A binder to this site on the polymerase nucleotidyl transferase domain-containing protein from Thermofilaceae faces mixed chemistry. Acidic side chains on the target's strands lie near aromatic ones, with arginines on the surrounding helices and loops. Burying a charge without a partner is costly, so the problem is to cover the nonpolar surface while keeping polar groups paired or in water.

Target sequence: MHSSEKLKDSAEVLRRLSRVVEDPELLEGLCAIIADLVEAFRPLSVVVAGSLARGRFVKGVSDVDLLVVVERVRDEDRFHLRAVGSTDVEITVVGLDELVEAVGRGNQFYRECLDGVEVYGELLPELRRRAGLHS

Starting nanobody (VHH): EVQLVESGGGLVQTGDSLRLSCAASGSTGSILMRAWFRQAPGKQRELVARVLDDGITNYADFAKVRFTISRDTAKQTVYLQMSSLRPEDTAVYYCAVKGPLRRYWGQGTQVTVSS

Co-folded model of the target and the binder:
């Protein structure tokens, strides 16, 4: 990947994240974490979920949830825990078809993630449609 | 609001087993995930294992072979079965649950594994 492509991706992630993240330290840390995830997994999508996406983030209480959607995932890659300062960042890596199937079976954790904000990729509207989610 | 009470910790020898329990009470109807974390002295808290609302489990690498998370939804209780314990497993073990808007923590239970 050319360095100009990486700069373009990073700028877009920053722009999208800045719409839900007010704290500069958290914003910078999350951008760095997402850049690492893109490099490591080459995902189809990265979605910010939970209280941050809903505008109800409370420092010291809330964690950050990232959903990383890939074509296929290895079992050892499915969960990662990072941090920005005192804020835990929980990272779930899931295969595309697995995600859609799990939501269809009633998995509430993934369903909540699909109500989040897509900060990398352009797949979330399609994911919601395939999972049968509206409005 | 959710309250969590852990139990089952203690002092054991290398190679022993322990079963940790965590009972949840209060507004438990929207719990999306239950988990065990641990924190050793001078280290950051780390995930041990989690179970999603549909029963899907995930484990940290160090836990995949030796630890098993399970739940009893009727009792609102999550368990961590730990086997083949090693001195490096010495830590305070915390129960956590995730609701739609926040995570709740127990007070922790000490596990000490002597050589």

Residues are numbered sequentially along each chain, not by an antibody scheme. All structures and binding effects here are computed rather than measured, and may be mistaken. Each round edits the working design, the best nanobody so far, and is compared with it.

## Round 1: D53N

D53 in CDR2 lies against target Q108 and hydrogen bonds to the backbone of Q108 and F109. D53N is predicted to be neutral and is not kept. Asparagine gives up the F109 bond but bonds to both the backbone and side chain of Q108, suggesting that the negative charge is dispensable.

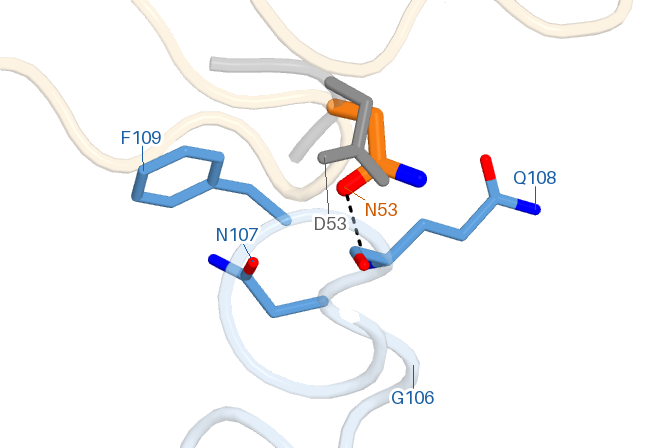
D53N beside target Q108 and F109, with the old side chain gray, the new one orange and target residues blue. Each close-up shows one of several predicted models, with close polar atoms joined by dashes; only those that persist from model to model count as bonds in the text.

## Round 2: R103Y

R103 in CDR3 forms salt bridges with target D63, D88 and E90. R103Y ranks lower, so arginine stays. Tyrosine reaches only E90, through packing and a hydrogen bond, and some contacts shift elsewhere. A neutral ring is probably a poor substitute for a cation among clustered carboxylates.

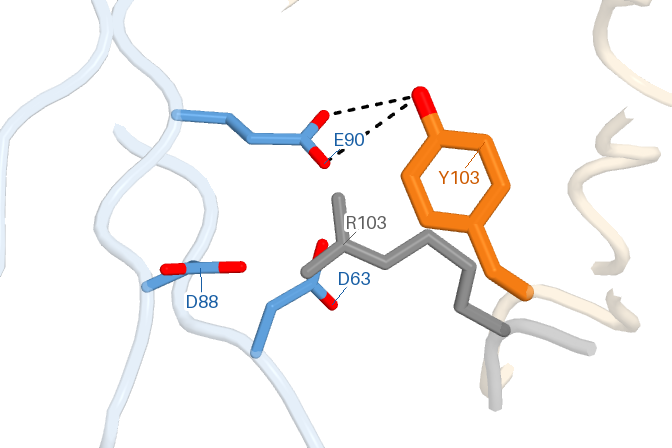
R103Y with target D63, D88 and E90.

## Round 3: R103N

R103N replaces the same salt-bridging arginine with a short amide. The result is a large predicted loss, and the edit is dropped. The variant has no reliable placement on the target, so its contacts cannot be read. Together with round 2, this suggests that the position needs charge and reach.

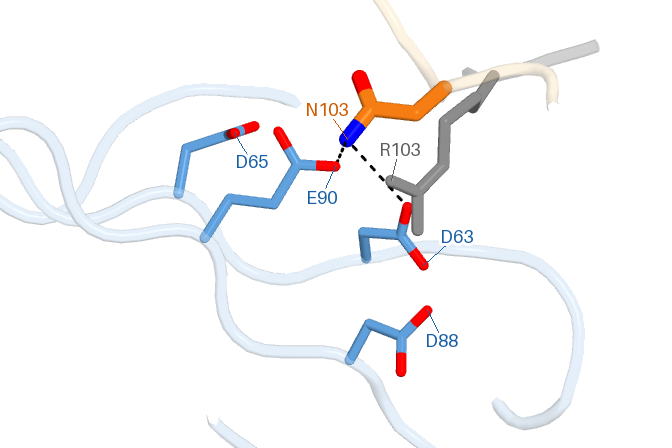
R103N with target D63, D65, D88 and E90.

## Round 4: K98W

K98, also in CDR3, pairs with target D63, D65 and E90 and rests against F109. K98W is far inferior by the score, and lysine remains. Again no trustworthy complex emerges. Lost charge pairing and the bulk of the indole are both plausible causes, which this edit cannot separate.

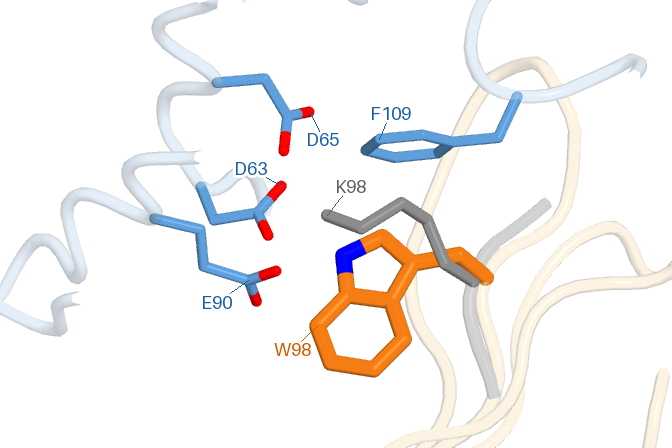
K98W, laid onto the earlier design's pose, with target D63, D65, E90 and F109.

## Round 5: D53H

D53H puts a ring in place of the aspartate that bonds to the target backbone at Q108 and F109. It is predicted to be deleterious and is discarded. Histidine still touches Q108 but makes neither hydrogen bond. Since asparagine is tolerated, bonding to Q108 may be what counts.

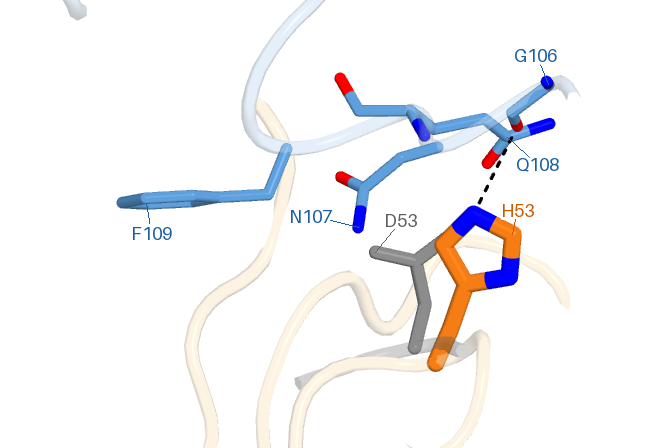
D53H near target N107, Q108 and F109.

## Round 6: I56T

I56 in CDR2 only grazes target R105 and N107. I56T ranks about level, leaving the working design unchanged. Threonine just brushes R105, so there seems to be little contact to lose or gain.

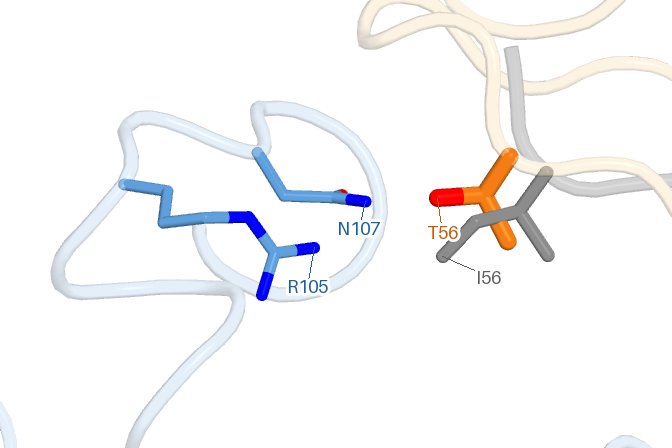
I56T with target R105 and N107.

## Round 7: L101D

L101 in CDR3 leans on target R56. L101D brings a predicted gain and joins the working design. Aspartate forms salt bridges with target R54 and R56, while its backbone hydrogen bonds to S51. The likely benefit is that a carboxylate complements this basic patch, where leucine offers only packing.

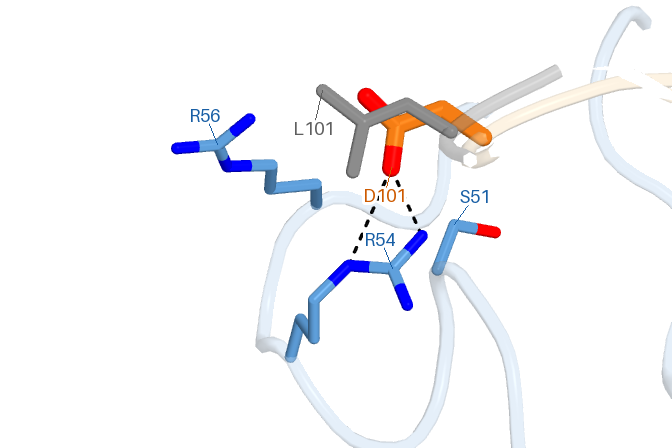
L101D with target S51, R54 and R56.

## Round 8: L52E

L52 in CDR2 sits against the rings of target F109 and Y110. L52E is inferior by the score and is set aside. Glutamate hydrogen bonds to target N107 but abandons both rings, and that bond probably cannot repay the lost hydrophobic contact.

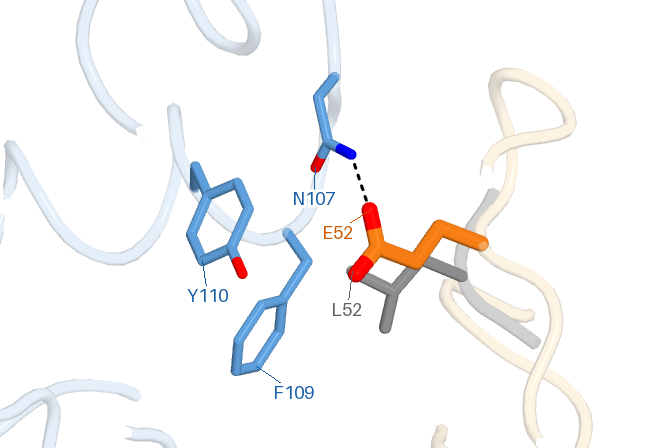
L52E with target N107, F109 and Y110.

## Round 9: L32F

L32 in CDR1 touches target Q108, F109 and E112. With L32F the design ranks lower, so leucine is retained. Phenylalanine meets the same residues, while binder K98 and D53 lose their contacts with F109. The ring may disturb its neighbors, but the contacts give no firm explanation.

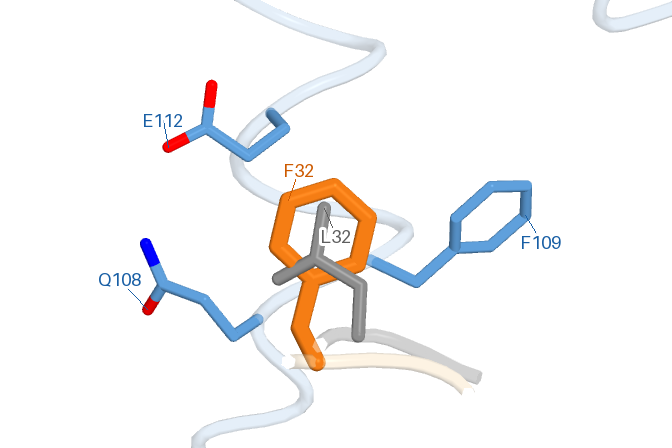
L32F with target Q108, F109 and E112.

## Round 10: L52F

L52F enlarges the leucine that lies on target F109 and Y110. The edit is predicted to be beneficial and is carried forward. Phenylalanine keeps both partners, and its broader face plausibly fits them better, consistent with the glutamate result.

Elsewhere, binder N58 and K64 now meet target R78 and D75, which may contribute, while binder F37 leaves target L81. The bond from D53 to the F109 backbone also disappears, so its loss alone is unlikely to explain earlier setbacks.

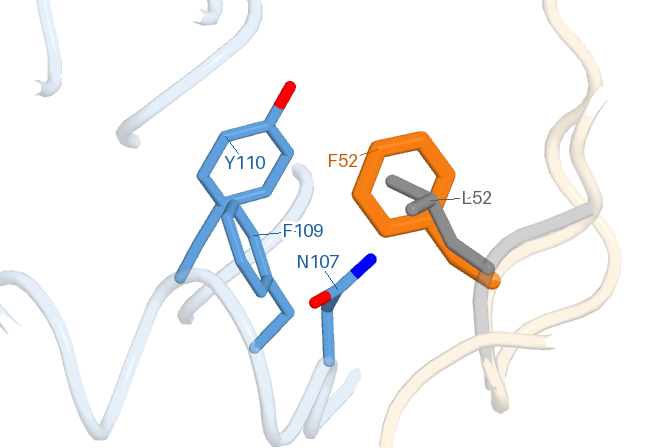
L52F with target N107, F109 and Y110.

## Round 11: M33Y

M33 in CDR1 makes only glancing contact with target F109. M33Y is superior by the score and enters the working design. Tyrosine packs against F109 and E90 and hydrogen bonds to E90. Binder R50 also gains a salt bridge to E90, while R103 loses its packing there. A ring tipped with a hydroxyl seems well suited to this boundary between aromatic and acidic surface.

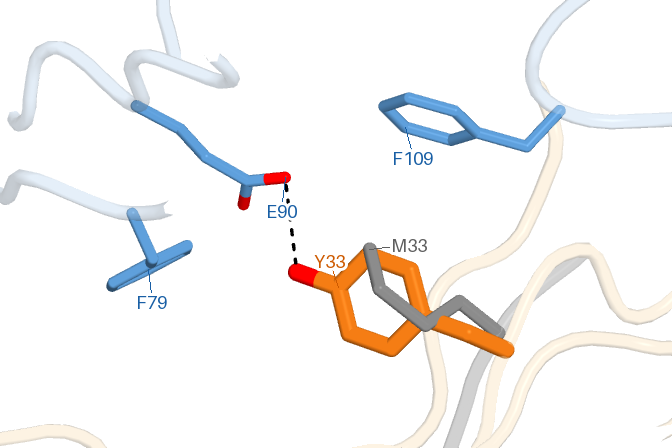
M33Y with target F79, E90 and F109.

## Round 12: L32R

L32R introduces a cation where leucine contacts target Q108, F109 and E112. The ranking hardly moves, and the edit is not adopted. Arginine preserves that packing and adds a hydrogen bond to Q108 and a salt bridge to E112. The cost of stripping water from these groups may cancel what the new pairs earn.

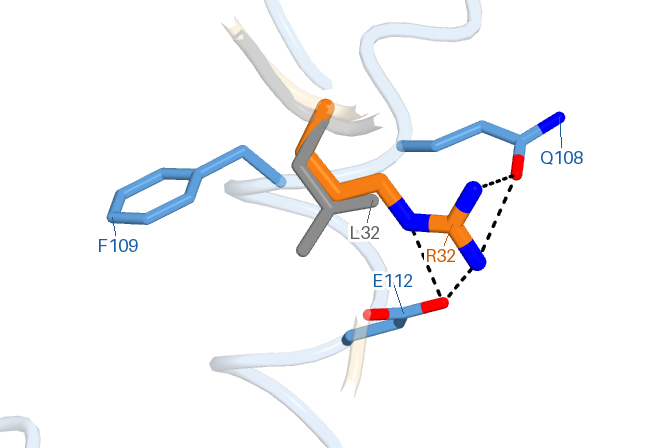
L32R with target Q108, F109 and E112.

## Round 13: I56L

I56 now rests on target R105. I56L, which moves the side chain's branch point, yields no predicted gain or loss, and isoleucine stays. Leucine only skims target R105, N107 and Y110, suggesting that the closer R105 contact is worth little.

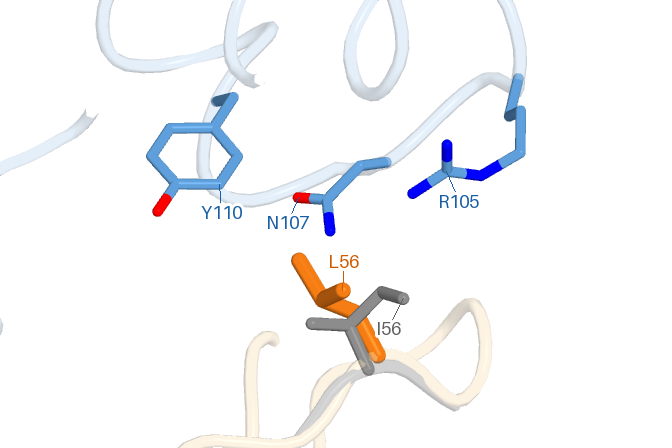
I56L with target R105, N107 and Y110.

## Round 14: L32Y

L32Y places a phenol where leucine meets target Q108, F109 and E112. It is predicted to be neutral and is not taken forward. Tyrosine keeps those partners, and binder S30 and D53 gain hydrogen bonds to Q108, perhaps offsetting Y33's lost contact with F109. The working design has changed since round 9, so the difference from phenylalanine cannot be assigned to the hydroxyl.

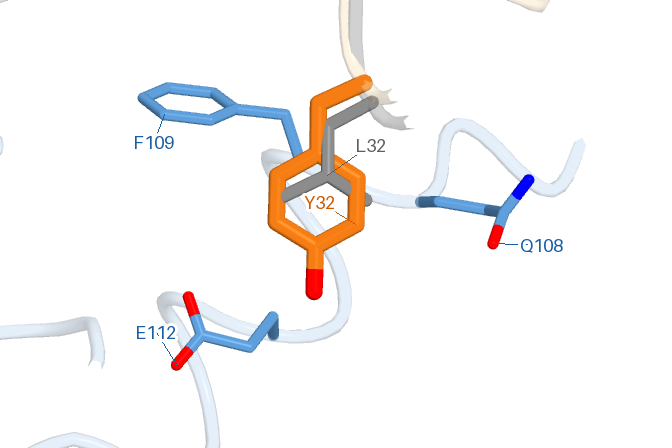
L32Y with target Q108, F109 and E112.

## Round 15: I56S

I56S shrinks the side chain lying on target R105. The variant is on a par with the working design, which stands. Serine makes only faint contact with R105 and N107. Like threonine and leucine, it points to a peripheral, permissive position.

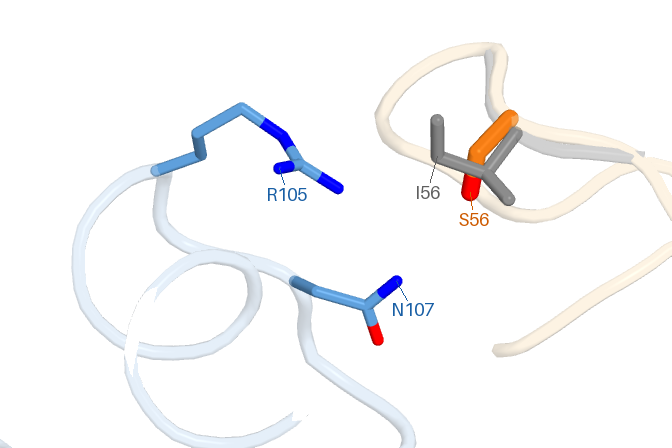
I56S with target R105 and N107.

## The resulting design

The best design is the one from round 11, carrying M33Y/L52F/L101D. It ranks far higher than the start, and its interface is predicted with confidence.

Final sequence: EVQLVESGGGLVQTGDSLRLSCAASGSTGSILYRAWFRQAPGKQRELVARVFDDGITNYADFAKVRFTISRDTAKQTVYLQMSSLRPEDTAVYYCAVKGPDRRYWGQGTQVTVSS

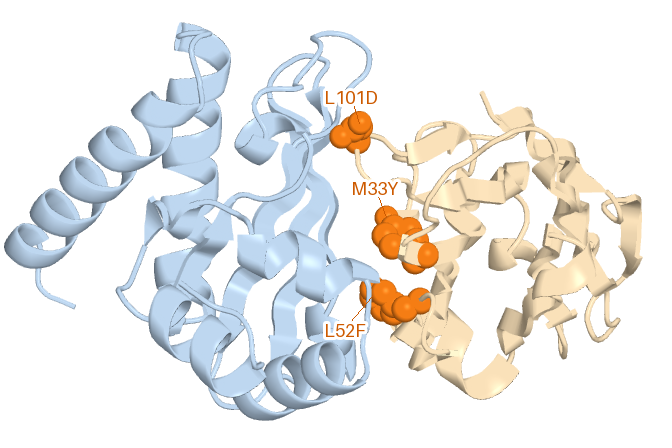
The whole final complex, with the target pale blue, the binder pale orange and side chains that differ from the start as orange spheres.

## What the target wants

The predictions favor matching charge patch by patch. Binder K98 and R103 supply long cations to target D63, D65, D88 and E90, while an acid at 101 suits the target's basic patch, pairing with R54 in the final model.

They also favor aromatic cover for target F109, with phenylalanine at 52 and tyrosine at 33, whose hydroxyl can serve E90. Position 53 does best with a small hydrogen-bonding side chain, aspartate or asparagine, against target Q108. Binder F37, L47 and R50 cover target F79, though their importance is untested.

Position 56 accepts every replacement tried, and nothing tried at 32 improves on leucine despite added contacts. The changes to avoid, by these predictions, are neutral replacements at 98 or 103, an acid at 52, histidine at 53 and phenylalanine at 32.